Interviewer: The target is the BetI-type transcriptional repressor C-terminal domain-containing protein from Nocardiopsis gilva: MKRQPPATGALSVSWILLPVGGRGCQYHFKNRRGLLAGAMAYVDERATRYTTPSAEGTGDESGSGRDGSAADLLREIVLREVQDTPEVRGNSAVWGEMRAAAVFDASLRPLVAEATGRWNAALAAIIRDGQSDGSVPSGVDPARAAARLTTMIEGVSSRWLAGVMTTDEAHALLRDAVDAL

The starting design is a 69-residue minibinder: GKLEEFKEQAEEFKEEAKERLRNNEDGDEEVREEIISELLEKVLSYGFENGIPMEAIALALRLLRYLKQ

Folding the sequences together gives this model.
């Protein structure tokens, strides 16, 4: 049985910004771009934790991680982007600040593009799994569908944080978007 | 609380950085980048050490926007 890749692989900047230790970012980043890359990696790692369903809570007996279809997994991941907790609200708000900063600071745009690309690729992979298991139509373009979903999540999140819609309203919009695949 | 203490400390960091920027009479870009990077590092370090990392990241991004002309 093959081990999971290490959580901190050669690429993990979140190790540098661990809450314990206090000096993580000082030793590895001497300029603004490096400091912000580390900060955003920390934010991305937190989002991965709160959007990834736990195998312990699914009731899956096979050890494959789920009872339902890939479309069901996709729906759960998308809905978990909006949770009325300080952790999720704070994480979403920081992403909003980063996107706004990249509008005025071109040096930040590669950081946003790389993170968005990884997010799109992750959702596209789940959509392709859904095509394999029959829960997503074969005519769907996984990359375009993923990009539409992440775009919708960003817009919904921005309005939800600004108080334009409730958590339940945000979930209804996101659920509709996933179900319309 | 910690958020109020952070805001007070961050204001002091910001004012110190502004003074250093004013004292950069030659407009040396490398010196300017060092001043900004040190400000961001102070803000981020303080927030992470005090358990308010998201607030620190958000403020760091806003300070970047504020200090760009």
């Amino acid at each position: 049985m093959k081990r999971q890749p290490p959580a901190t692989g050669a690429l993990s900047v979140s190790w540098i910004l661990l809450p314990v230790g206090g000096r993580g970012c000082q030793y590895h980043f001497k300029n603004r771009r490096g400091l912000l890359a580390g900060a955003m990696a920390y934010v991305d790692e937190r989002a991965t934790r709160y959007t990834t369903p736990s195998a312990e809570g699914t009731g899956d007996e096979s050890g494959s991680g789920r009872d339902g279809s890939a479309a069901d997994l996709l729906r759960e991941i998308v809905l978990r982007e909006v949770q009325d907790t300080p952790e999720v609200r704070g994480n979403s708000a920081v992403w909003g600040e980063m996107r706004a900063a990249a509008v005025f600071d071109a040096s930040l745009r590669p950081l946003v593009a790389e993170a968005t690309g990884r997010w799109n690729a992750a959702l596209a992979a789940i959509i392709r799994d859904g095509q394999s298991d029959g829960s997503v139509p074969s005519g769907v373009d996984p990359a375009r569908a993923a990009a539409r979903l992440t775009t919708m999540i960003e817009g919904v999140s921005s309005r939800w944080l600004a108080g334009v819609m409730t958590t339940d309203e945000a979930h209804a919009l996101l659920r509709d978007a996933v179900d319309a695949l | 609380g910690k958020l109020e203490e952070f805001k007070e400390q961050a204001e002091e960091f910001k004012e110190e950085a502004k003074e250093r920027l004013r004292n950069n009479e030659d407009g040396d870009e490398e010196v300017r980048e060092e001043i900004i990077s040190e400000l961001l590092e102070k803000v981020l370090s303080y927030g992470f050490e005090n358990g308010i990392p998201m607030e620190a990241i958000a403020l760091a991004l806003r300070l970047l926007r504020y200090l760009k002309q």

Every structure and outcome here is computed, not measured.

In the model, do the binder changes I57E and R62K tighten or loosen the complex?

Designer: They loosen the modelled complex. Both sit on the binder's third helix. E57 still lies against target A39 and V94 and adds a salt bridge to target R46, while K62 loses the arginine's bridge to target E97. The binder shifts, losing some contact with target Y42. A charge on a nonpolar patch may be costly, but either change could be responsible. The starting design remains the template, the best design so far, on which each variant is built.

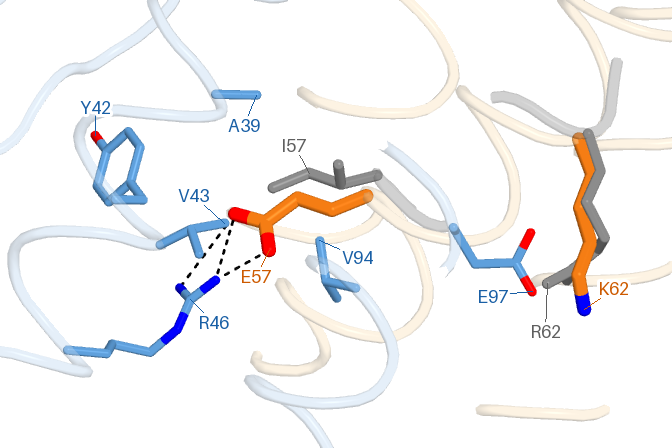
I57E and R62K near target A39, R46, V94 and E97, with old side chains gray, new ones orange and target residues blue. In every panel, a dashed line is a polar contact in that particular model; the text counts only contacts that most of the models share.

Interviewer: Do E41R and L61G make a better or a worse binder?

Designer: Neither; predicted binding stays comparable, so the template stands. On the second helix, R41 rests against target L35 as the glutamate does. Binder L61 touches target L36, E97 and M98, whereas glycine only grazes target M98 and A101. The binder repositions, bringing its I57 to target V43 and its R65 into a salt bridge with target E97 in place of R62, which may compensate.

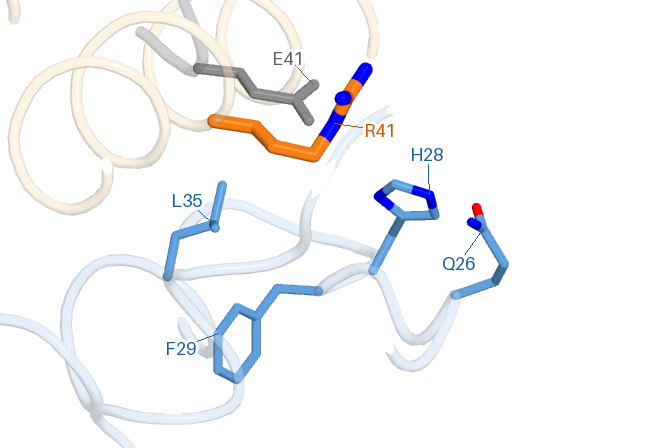
E41R beside target Q26, H28, F29 and L35.

Interviewer: Would E33D with M54F be expected to raise or lower binding?

Designer: Neither; it would likely be unchanged, and the pair is not kept. On the second helix, D33 preserves the salt bridge to target R32. On the third, F54 retains methionine's contacts with target Y42, V43, R46, N91 and V94 and also reaches E87 and G90, with no net benefit for this variant.

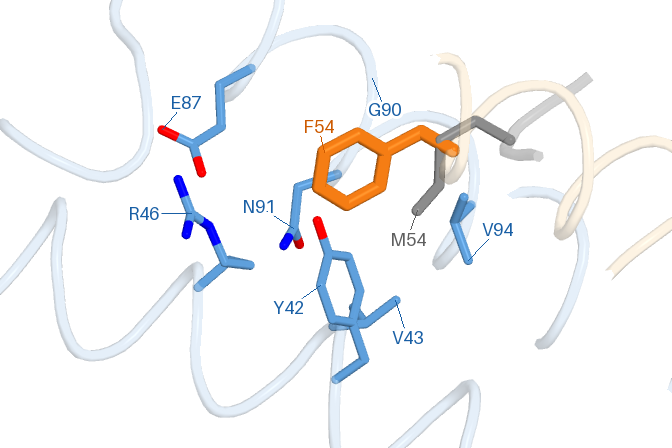
M54F among target Y42, V43, R46, E87, G90, N91 and V94.

Interviewer: Does E33L tighten or loosen the modelled complex?

Designer: It loosens it in the prediction. Leucine gives up the salt bridge to target R32 and settles against target F29. The binder moves, and its I36 and S37 also lose hold of R32. I infer that an acid at position 33 helps anchor this helix.

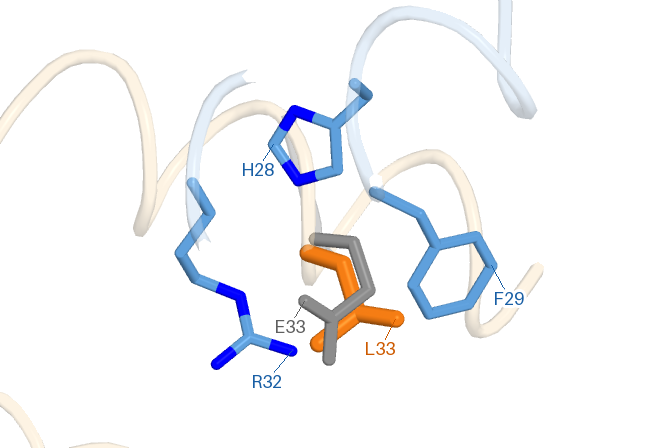
E33L near target H28, F29 and R32, with the old binder overlaid on the new pose.

Interviewer: Is the E34D variant a better or a worse binder?

Designer: Neither; it is predicted to be comparable and is set aside. This second-helix position makes no lasting contact with the target with either acid, which probably explains why shortening it matters little.

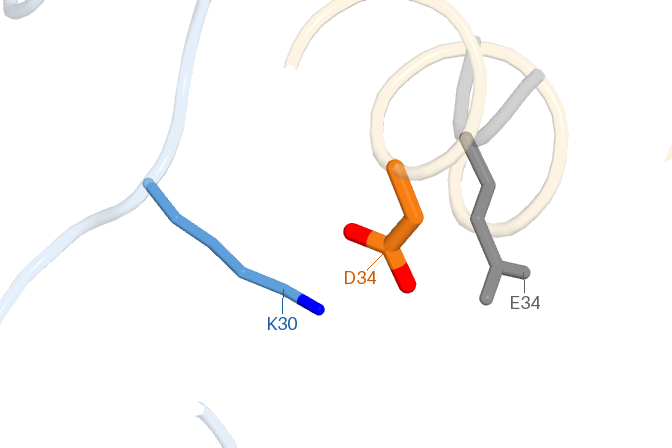
E34D with target K30.

Interviewer: Relative to the template, should E33K raise or lower binding?

Designer: Lower it, the model predicts. The salt bridge to target R32 disappears and lysine finds no stable partner, while binder I36 also slips off that arginine. As with leucine, losing the negative charge is a plausible cause, and lysine may add repulsion.

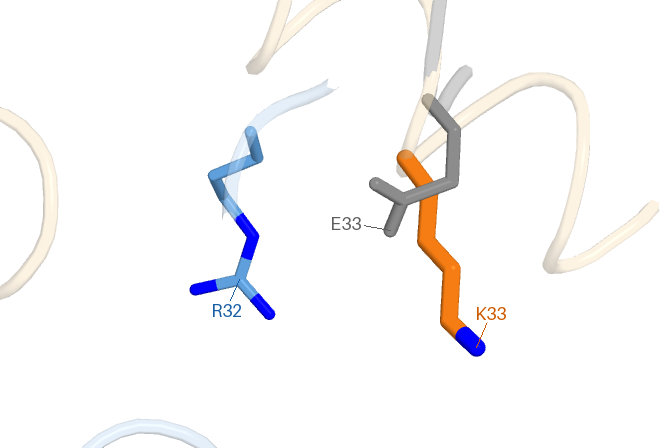
E33K with target R32.

Interviewer: In the model, does M54H tighten or loosen the complex?

Designer: It tightens the predicted complex, and this variant becomes the template. Methionine spreads across target Y42, V43, R46, N91 and V94. With the binder shifted, histidine nestles against target G90, N91 and V94 and hydrogen bonds to N91. Its ring offers both a flat surface and polar nitrogens, which phenylalanine lacks, so that bond may matter more than broad coverage.

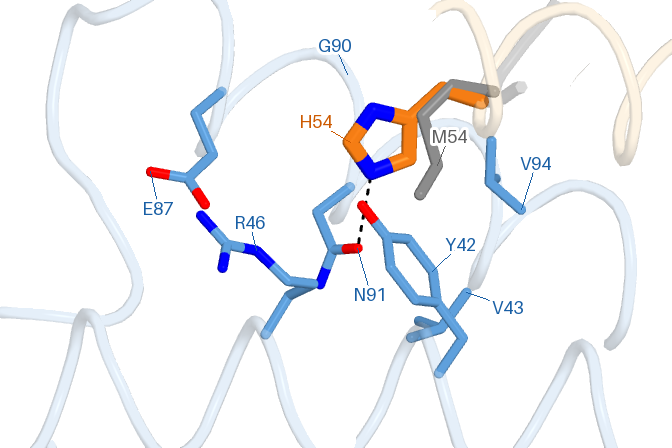
M54H among target Y42, V43, R46, G90, N91 and V94.

Interviewer: Do S37L and F48M turn this template into a better or a worse binder?

Designer: A worse one, by prediction. Both lie on the second helix. S37 hydrogen bonds to the backbone of target K30 and R32 and touches N31; leucine's side chain cannot form those bonds and meets target L35 instead. Binder F48 covers target V13, L17 and Y42, but methionine keeps only Y42. Either loss could account for the result.

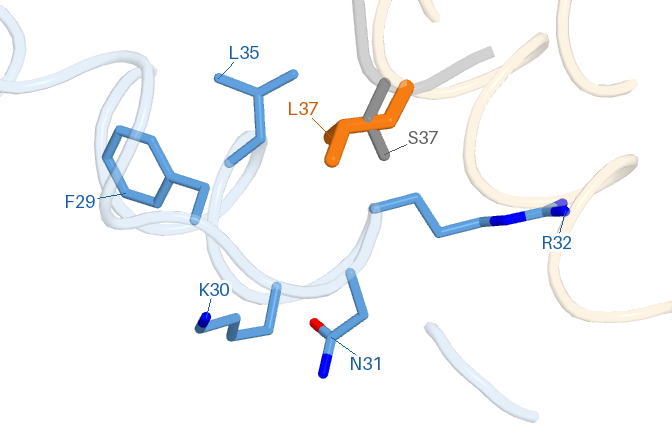
S37L near target K30, N31, R32 and L35.

Interviewer: Would S37Q alone be expected to raise or lower binding?

Designer: Lower it, most likely. Glutamine still touches target N31 and bonds to the backbone of R32, but the bond to target K30 goes. The binder shifts and its F48 leaves target L17. Polarity alone seems insufficient, and the longer side chain may fit poorly this close to the target backbone.

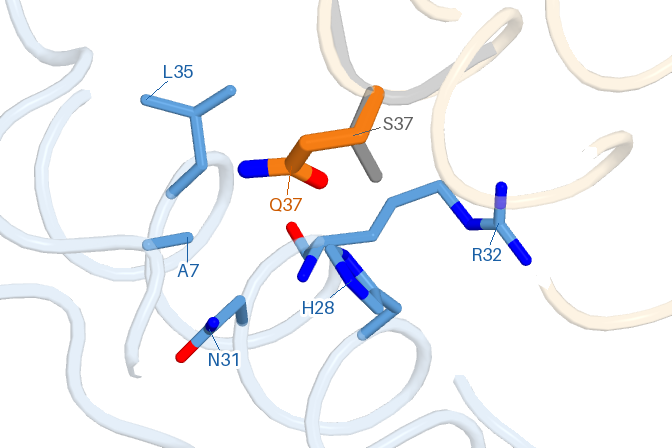
S37Q near target H28, N31, R32 and L35, with the old binder overlaid on the new pose.

Interviewer: Does P53F make the computed complex tighter or looser?

Designer: Looser, in the model. Early in the third helix, proline and phenylalanine both lean on target Y42, and binder H54 and L61 even gain contacts. The contacts do not explain this result.

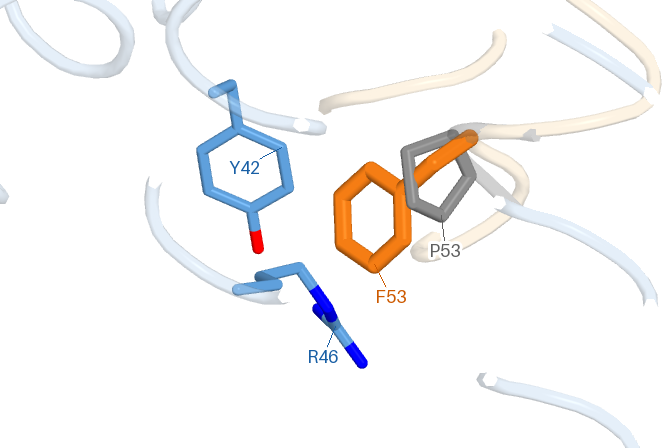
P53F beside target Y42 and R46.

Interviewer: Does Q69Y give a better or a worse binder?

Designer: A worse predicted binder. The binder's last residue goes from brushing target R32 to lying against target F104 and hydrogen bonding to its backbone. That looks favorable, so the contacts leave the decline unexplained.

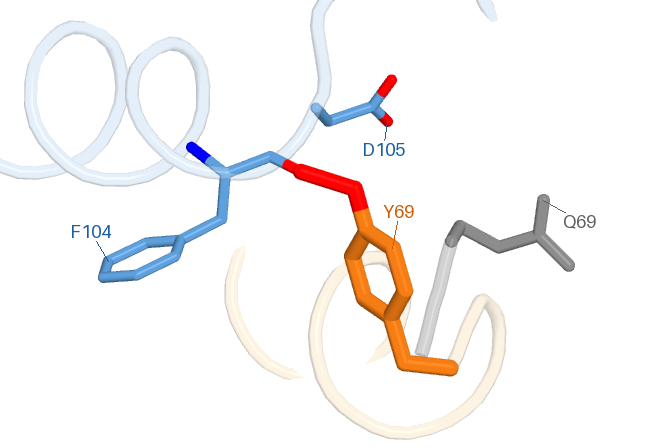
Q69Y near target F104 and D105, with the old binder overlaid on the new pose.

Interviewer: Would R65A with Q69V raise or lower expected binding?

Designer: Neither; it would likely stay level, and the M54H template stands. Alanine removes the third-helix arginine's contact with target F104, and valine loses glutamine's faint touch on target R32. As the binder shifts, its E33 and I36 gain contacts with R32. Either the lost contacts contribute little or these gains offset them.

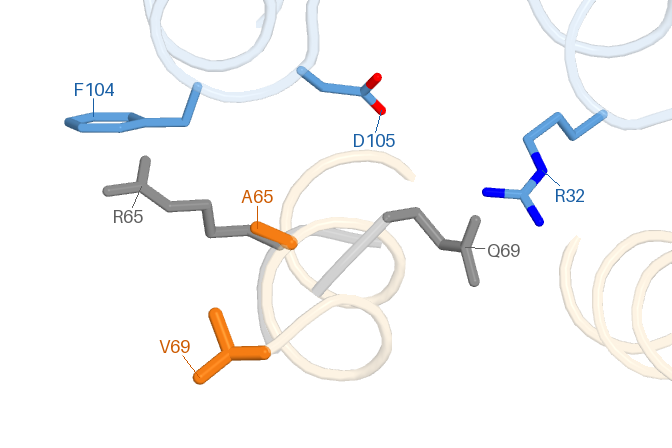
R65A and Q69V with target R32, F104 and D105.

Interviewer: Do F48L and P53A tighten or loosen the complex?

Designer: They are predicted to loosen it. A53 still meets target Y42, but L48 trades phenylalanine's spread over target V13, L17 and Y42 for I16 alone. I suspect the missing aromatic ring, although the proline replacement could contribute too.

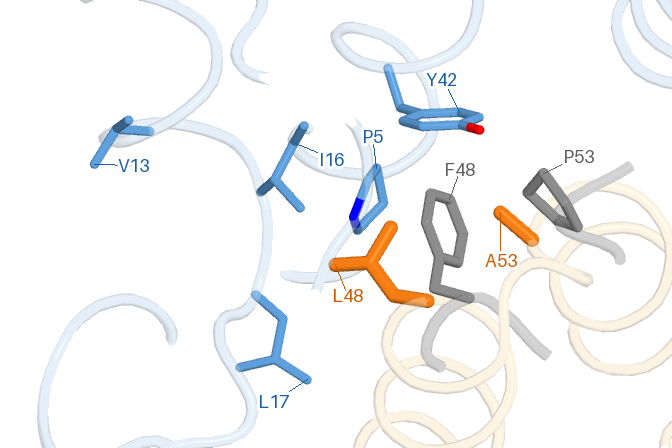
F48L and P53A near target V13, I16, L17 and Y42.

Interviewer: Is a variant with E38R and F48I a better or a worse binder?

Designer: Far worse, according to the prediction. On the second helix, E38 forms a salt bridge with target K30, whereas arginine carries the same charge as that lysine and holds no contact. Binder I48 touches target S14 in place of V13, L17 and Y42. Losing a charge pair and aromatic packing together may explain the large drop, but their shares cannot be separated.

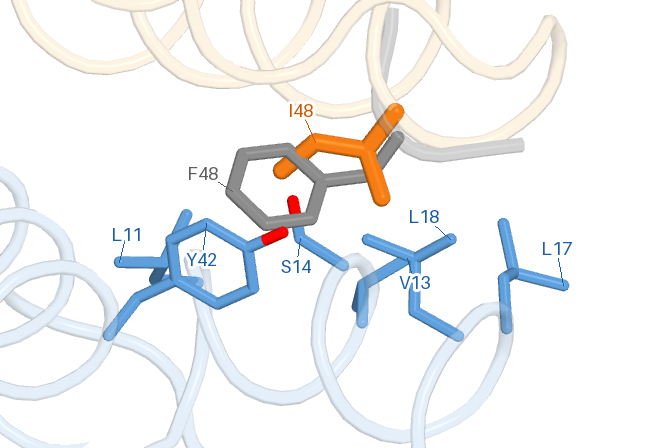
F48I near target V13, S14, L17 and Y42.

Interviewer: Relative to the template, would S37D and E41Y raise or lower binding?

Designer: Raise it, in the prediction, and both changes are carried forward. D37 exchanges serine's backbone hydrogen bonds for packing and a salt bridge with target R32. Y41 stays against target L35, without glutamate's contact with V20. The binder shifts, its E33 gains a backbone hydrogen bond with target R32, and its F48 reaches target A39. A short acid plausibly suits the arginine, and an aromatic ring the leucine, but neither change appears alone, so the credit belongs to the pair.

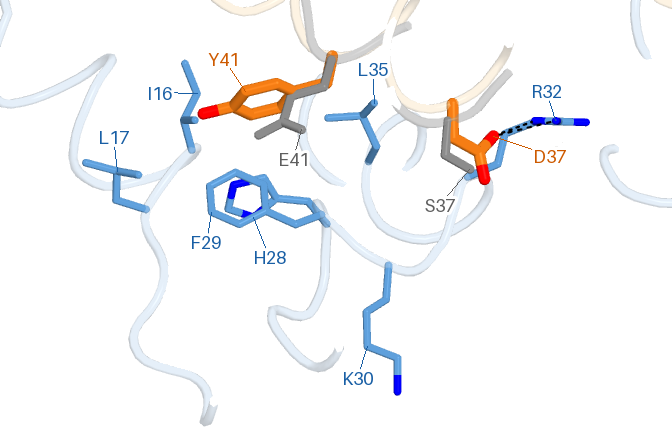
S37D and E41Y near target H28, F29, K30, R32 and L35.

Interviewer: Which design comes out best overall?

Designer: The one carrying S37D, E41Y and M54H. It is predicted to bind far better than the start, and its interface is modelled with confidence.

Its sequence is: GKLEEFKEQAEEFKEEAKERLRNNEDGDEEVREEIIDELLYKVLSYGFENGIPHEAIALALRLLRYLKQ

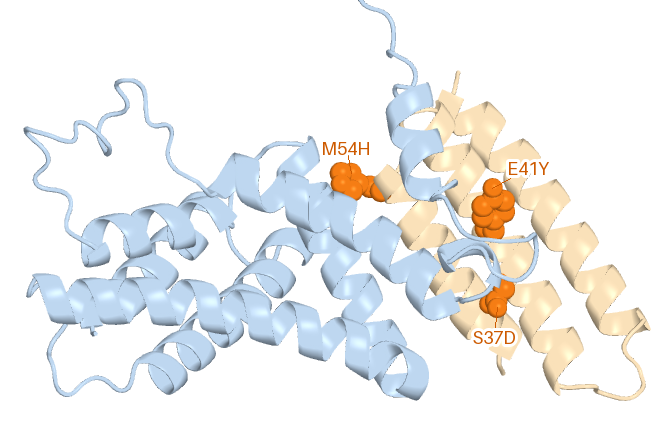
The whole final complex, with the target pale blue, the binder pale orange and the side chains changed by S37D, E41Y and M54H as orange spheres.

Interviewer: What does this target want from a binder?

Designer: The predictions favor acidic side chains around target R32, supplied by binder positions 33 and 37. Either acid appears acceptable at 33, while aspartate at 37 is supported only together with tyrosine at 41, against target L35. At binder position 54 they favor histidine, which hydrogen bonds to target N91 and is the only improvement traced to a single change.

Between these polar sites, the modelled interface is largely nonpolar. Binder F48 and P53 meet target Y42, binder I57 covers target A39, M40 and V94, and binder L61 reaches target L36 and M98, although glycine there is tolerated alongside E41R. Binder positions 34 and 65 also seem forgiving.

The predictions argue against leucine or lysine at 33, glutamine at 37, phenylalanine at 53 and tyrosine at 69. On the weaker evidence of paired changes, they also favor avoiding leucine at 37 and keeping the aromatic ring at 48, a nonpolar side chain at 57, an acid at 38, and the arginine at 62 that pairs with target E97.